Engineer: The target is small ribosomal subunit protein bS20 from Candidatus Glassbacteria: MAIVKSAIKRHKTSLIRNQRNRKRRSTMRTQIKNLRKLTDYESASKLLPEVISDIDKSAKARLIHKGTADRLKSRLSQFVERLRAGAKA

The starting nanobody is: QVQLVESGGGLVQAGGSLRLSCAASESIDNIFRMGWFRQAPGPEREFVATIRWDIGSTYYRNSVKGRFTISRDNAKNTVYLQMNNMKPEDTAVYYCAAASGPGGFDEDDYDYWGQGTQVTVSS

Predicted starting complex, target first:
């Protein structure tokens, strides 16, 4: 039956997207965890852009709301800045 | 099946330089990071350096910052460790490792390992 082909294609595309979304969420969560473990400003400031990129990718994929993503990026940026202030003390 | 092959180890005098290479035997899909660990006499492997494969971000153990540089050549599936101003405490077996997940600072985060190459720094 020719009419079933489009349903099969949509199912395959959905499976690939779901796998990618699970990886994207896991990457974002682990990257946030890795950033929060760092205690020196130099390392944290280099990792922060990488984590921001991973958060933005998750927001583009609608895995998190934009407002949640913006607040999370803001809090992580403040965390890194506190490491800078602590290192100068 | 990915195989990691280290080369470039050997004997060097204190203050000298050595460059390690690690080539993957086949194309690495889904590799998130590649890095270097080392093991001196004793049971513990310690993190040395890692590089994020897609964007090139680098991270180093504090004791090697400023002396060691990790780099990559994506076209050759190869990661490098340039070791300058070497010290006797850098003496160890150096292992190349690759992680398919986003960790990368602990040896448990790495899925693929090379066989190791001996680096010896004489005083």
């Amino acid at each position: 039956m020719a009419i079933v082909k489009s349903a099969i294609k949509r199912h395959k595309t959905s499976l690939i997207r779901n796998q990618r979304n699970r990886k994207r969420r896991s990457t974002m969560r682990t990257q946030i965890k890795n950033l929060r473990k760092l205690t020196d400003y130099e390392s944290a400031s280099k990792l922060l852009p990488e984590v921001i990129s991973d958060i933005d990718k998750s927001a583009k994929a609608r895995l998190i709301h934009k407002g949640t993503a913006d607040r999370l990026k803001s809090r992580l940026s403040q965390f890194v800045e506190r490491l800078r202030a602590g290192a100068k003390a | 099946q990915v195989q990691l092959v280290e080369s470039g180890g050997g004997l060097v005098q204190a203050g000298g330089s050595l460059r390690l290479s690690c080539a993957a035997s086949e194309s690495i899909d889904n590799i998130f990071r590649m890095g270097w660990f080392r093991q001196a006499p004793g049971p513990e492997r310690e993190f040395v350096a890692t590089i994020r494969w897609d964007i090139g971000s680098t991270y180093y153990r504090n004791s090697v910052k400023g002396r060691f540089t990790i780099s990559r050549d994506n076209a050759k599936n190869t990661v490098y460790l340039q070791m300058n101003n070497m010290k006797p405490e850098d003496t160890a077996v150096y292992y190349c490792a690759a992680a398919s997940g986003p960790g990368g600072f602990d040896e448990d985060d790495y899925d693929y390992w090379g066989q190791g190459t001996q680096v010896t720094v004489s005083s």

Analyst: All structures and binding effects here are computed predictions, not measurements.

Engineer: Numbering each chain sequentially, take the binder substitutions R33G and R52E. R33 in CDR1 forms a salt bridge with target E50. R52 in CDR2 bridges to target E50 and D54, and lies near the like-charged K57. Does this variant bind less well than the starting design?

Analyst: Yes, less well in the prediction, with no reliable pose. Glycine removes one positive charge and glutamate reverses the other, which probably leaves the target's acidic patch facing repulsion.

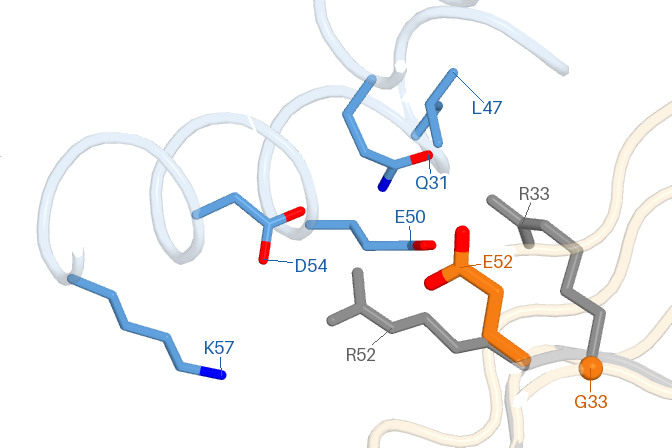
R52E and R33G on the earlier pose near target E50, D54 and K57, with old side chains gray, new ones orange and target residues blue. Throughout, dashed lines are the polar contacts of just the one model drawn; the text follows the consensus of the predictions, so the two can differ.

Engineer: In CDR1, N30 only grazes target K23, while R33 pairs with target E50. Does N30E with R33L reduce the binder's hold?

Analyst: Yes, the predicted hold is reduced, and the binder's placement becomes uncertain. Leucine cannot form a salt bridge, and any attraction between the new glutamate and K23 apparently fails to compensate.

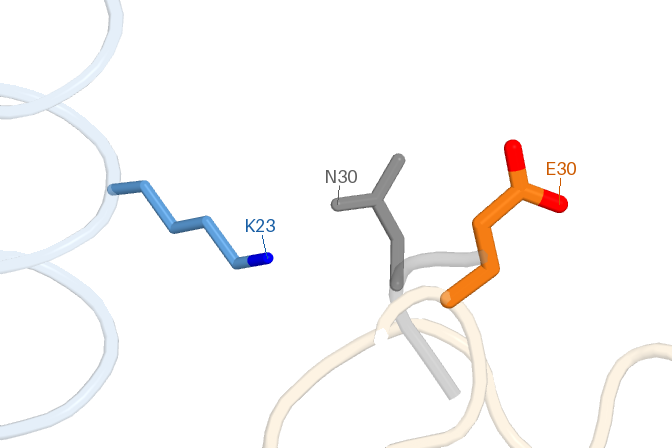
N30E on the earlier pose, beside target K23.

Engineer: Is R33G with R52T likely to hurt the interaction? These are again the arginines that bind target E50 and D54.

Analyst: Yes, it likely hurts, and no dependable pose emerges. Threonine brings no negative charge, so losing the arginines seems damaging even without added repulsion.

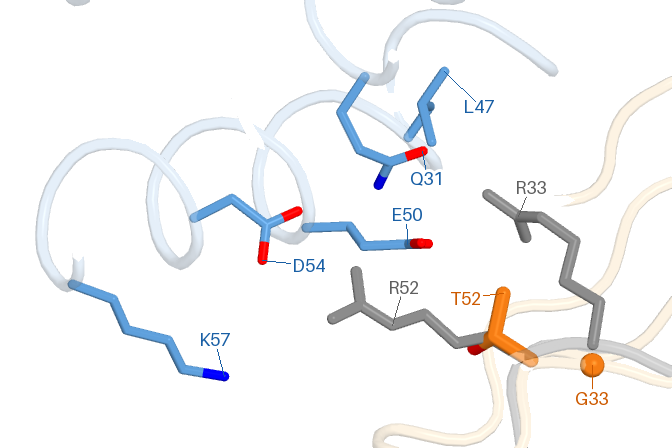
R52T and R33G on the earlier pose, near target E50, D54 and K57.

Engineer: F32 in CDR1 rests against target T27 and Q31, and R52 bridges the two acidic residues. Would a variant with F32N and R52K lose grip?

Analyst: Yes, its grip is expected to loosen, with no trustworthy pose. Lysine keeps the charge but lacks arginine's broad hydrogen-bonding head, and asparagine gives up the ring's packing surface. Either could be responsible.

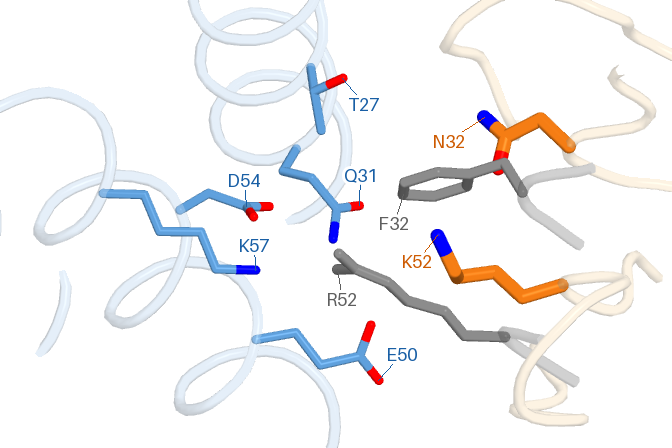
R52K and F32N with target T27, Q31, E50, D54 and K57.

Engineer: Tell me whether N30W with F32L affects binding. The old residues brush target K23 and lie against T27 and Q31, respectively.

Analyst: It seems to: predicted binding weakens, and the pose is unresolved. Leucine may not replace a flat ring, or tryptophan may crowd the loop.

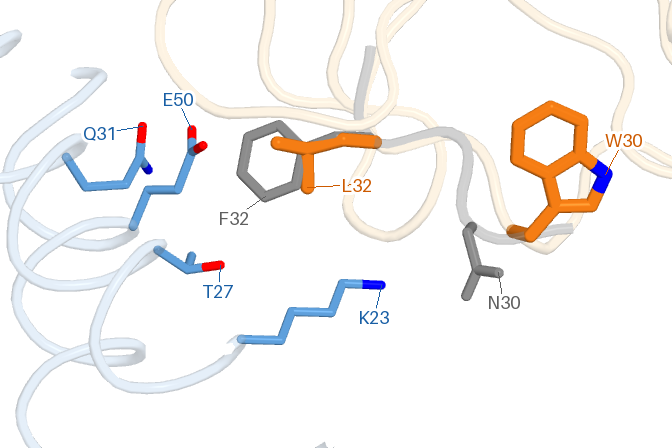
F32L and N30W on the earlier pose, near target K23, T27 and Q31.

Engineer: N30S changes that light contact with target K23, and R52L replaces the partner of target E50 and D54. Does this variant bind less well?

Analyst: Yes, less well by prediction, without a credible pose. Serine is a mild change, so I suspect the leucine, which cannot pair with either carboxylate.

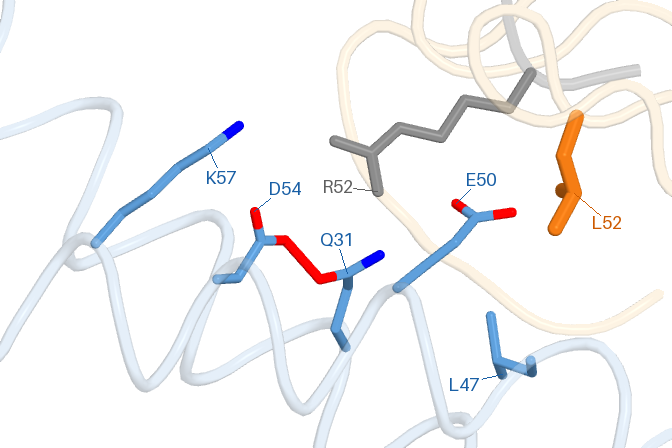
R52L with target E50, D54 and K57.

Engineer: Y59 in CDR2 leans on target K46 and hydrogen-bonds to E50. F105 in CDR3 has no consistent contact. Do Y59K and F105L reduce the hold?

Analyst: Yes, the modelled hold is reduced, and placement is again unreliable. A lysine might be repelled by target K46, though the smaller residue at 105 could also matter.

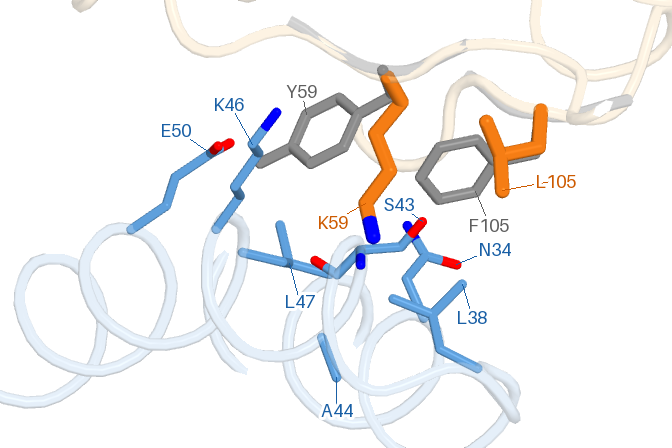
Y59K and F105L on the earlier pose, near target L38, K46, L47 and E50.

Engineer: Are F32Y, R52H and Y59K together likely to hurt? The old side chains meet target T27 and Q31, E50 and D54, and K46 and E50, respectively.

Analyst: Yes, they likely hurt, leaving no convincing pose. Histidine is shorter than arginine and mostly uncharged, so it probably cannot keep the salt bridges. With three contacts altered, the blame is hard to assign.

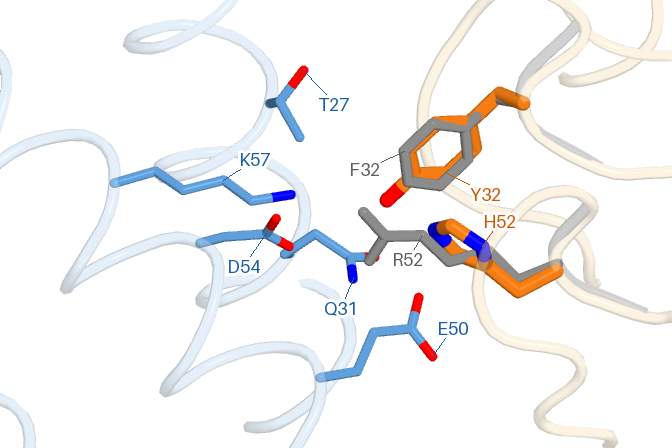
F32Y and R52H on the earlier pose, near target T27, Q31, E50 and D54.

Engineer: The binder's own D54 in CDR2 and G101 in CDR3 make no lasting contact. With D54S and G101K, would it lose grip?

Analyst: No, its predicted grip stays about the same. Neither new residue engages the target. F32 loses target T27, while R52 is no longer close to target K57, perhaps an even trade. The starting design remains the best design so far.

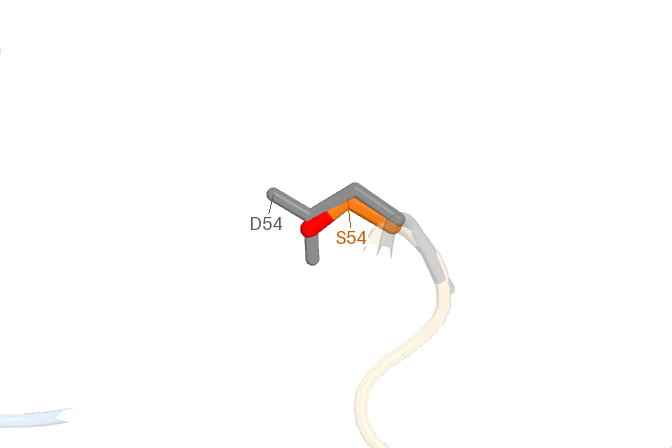
D54S, with no target residue near enough to draw.

Engineer: Tell me whether F32N with D106N affects binding. F32 covers target T27 and Q31, while D106 in CDR3 has no regular partner.

Analyst: It seems to: computed binding weakens, with no secure pose. Both variants containing F32N fare poorly, suggesting that the ring matters, although neither changes it alone.

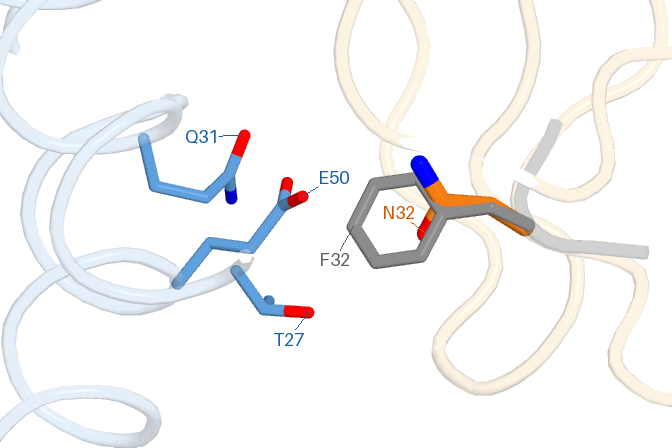
F32N on the earlier pose, with target T27, Q31 and E50.

Engineer: Next are N30R, F32W and Y59R, replacing residues by target K23, by T27 and Q31, and by K46 and E50. Does this variant bind less well?

Analyst: Yes, it is predicted to bind less well, and its position is uncertain. Both arginines would sit near target lysines, and tryptophan may be too large for the space phenylalanine fills.

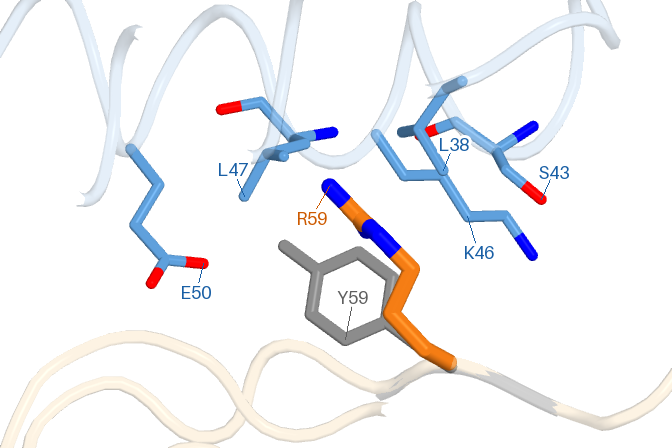
Y59R on the earlier pose, near target K46, L47 and E50.

Engineer: Does Y59N with G101K reduce the hold? Y59 touches target K46 and E50, while G101 has no stable contact.

Analyst: No, the predicted hold becomes far firmer, making this the best design so far. N59 still packs against target K46, and K101 finds no steady partner. Binder Y60 gains a backbone hydrogen bond to K46, F105 settles against K46, and N62 hydrogen-bonds to target E42. The framework K65 salt bridge to E42 is lost, as is F32's contact with T27.

A small, neutral residue at 59 may let its neighbours approach the helix. G101K changed little alongside D54S, which points toward Y59N without isolating it.

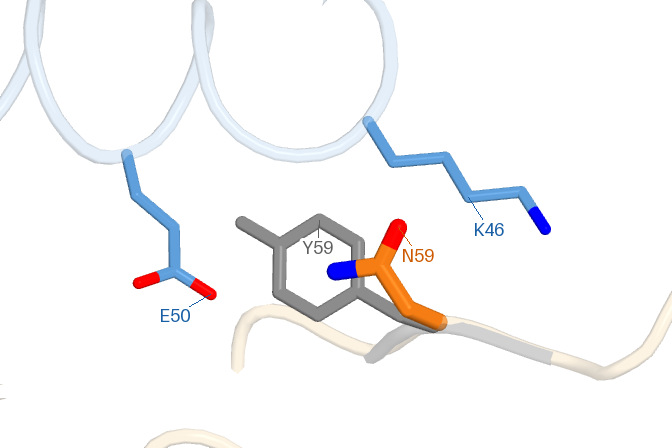
Y59N with target K46 and E50, the old binder laid onto the new pose.

Engineer: Building on that design, are I31F in CDR1 and S100K in CDR3 likely to hurt? Neither old residue consistently touches the target.

Analyst: No, they should actually help, and both carry forward. Neither new side chain makes steady contact, but binder I55 now reaches target S53 and K57, binder S57 hydrogen-bonds to target E50, and R52 is no longer near K57. The effect may come indirectly through loop shape.

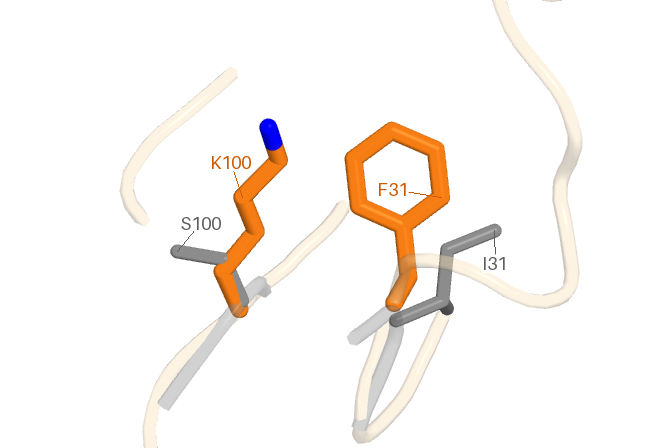
I31F and S100K, with no target residue near enough to draw.

Engineer: In CDR3, G104 just skims target N34, and A99 and D108 lack steady contacts. Would A99V, G104L and D108S loosen the grip?

Analyst: No, the modelled grip is about the same, so they are not kept. L104 packs against target N34 and L47, and F105 reaches E50, while V99 and S108 find no partner. Binder N62 loses hydrogen bonds to target E42 and K46, possibly cancelling the added packing.

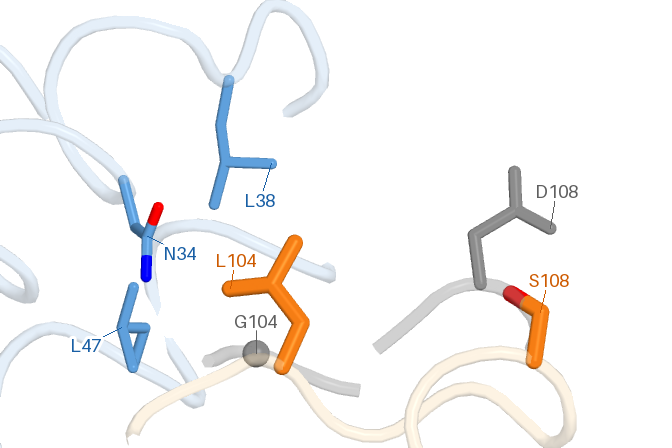
G104L and D108S with target N34, L38 and L47.

Engineer: Tell me whether I55F, N59Y and A99R affect binding. In the best design so far, I55 in CDR2 lies against target E50, S53 and K57. N59 touches target K46 and here hydrogen-bonds to E50, and A99 has no steady contact.

Analyst: They seem to: predicted binding weakens greatly, and the pose shifts. F55 now meets target R24 and K57, Y59 leaves K46 and packs on E50, and R99 has no partner. Binder D29 and W53 reach target K23, and F32 regains T27, but S57 loses E50 and N62 loses its bond to E42. The larger side chains may push the binder out of its favorable position.

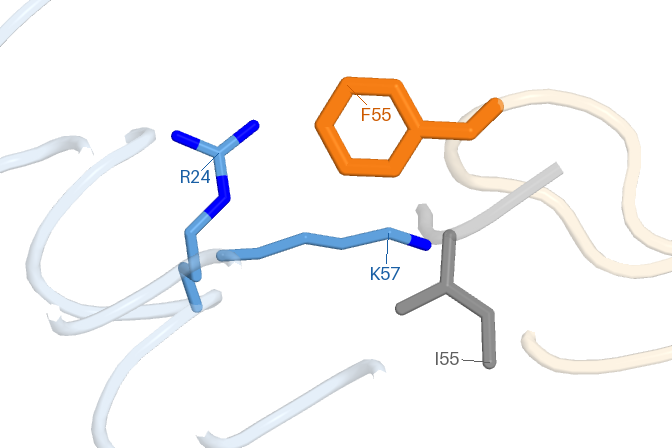
I55F with target R24 and K57, the old binder laid onto the new pose.

Engineer: Consider W53I in CDR2 with A99V and G104L. W53 and A99 have no persistent contact, and G104 grazes target N34. Does this variant bind less well than the best design so far?

Analyst: No, it is predicted to bind better, and all three are kept. L104 packs against target N34 and R52 against E50, although I55 loses target S53 and binder S57 loses E50. I53 and V99 make no steady contact. A99V and G104L gave no gain alongside D108S, so having W53I or retaining D108 may matter, but the contacts don't say which.

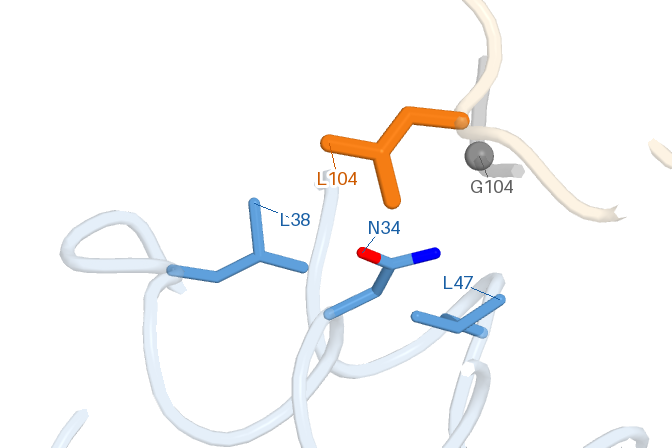
G104L with target N34, L38 and L47.

Engineer: Which design is best overall?

Analyst: That one, carrying I31F, W53I, Y59N, A99V, S100K, G101K and G104L. Its interface is confidently modelled, and it is predicted to bind far better than the start: QVQLVESGGGLVQAGGSLRLSCAASESIDNFFRMGWFRQAPGPEREFVATIRIDIGSTNYRNSVKGRFTISRDNAKNTVYLQMNNMKPEDTAVYYCAAVKKPGLFDEDDYDYWGQGTQVTVSS

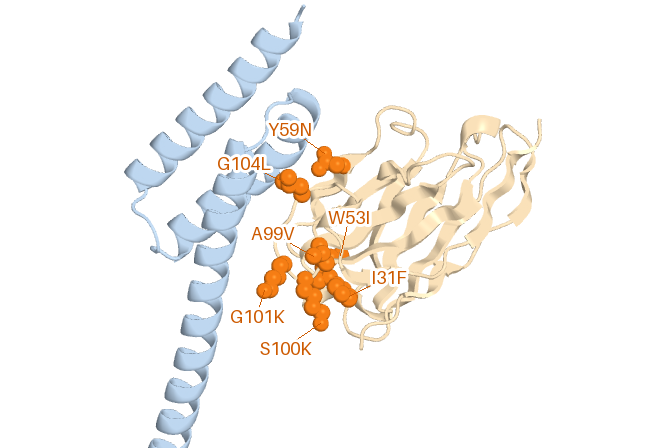
The final complex, with the target pale blue, the binder pale orange and side chains that differ from the start as orange spheres.

Engineer: What does this target want from a binder?

Analyst: The predictions favor arginines at binder positions 33 and 52, both pairing with target E50 and R52 also with target D54. Beside them, binder D54 forms a salt bridge with target K57, though serine was tolerated earlier.

Around that charged core, they favor packing along the helices: F32 on target Q31, I55 on E50 and K57, P102 on T27 and T30, L104 on N34, and F105 on K46 and L47. Position 59 seems to need a small, neutral side chain such as asparagine against target K46.

They argue against replacing either arginine or F32, putting a positive charge at 59, or enlarging 55, 59 and 99 together. Every variant combined substitutions, so these single-position preferences remain inferences.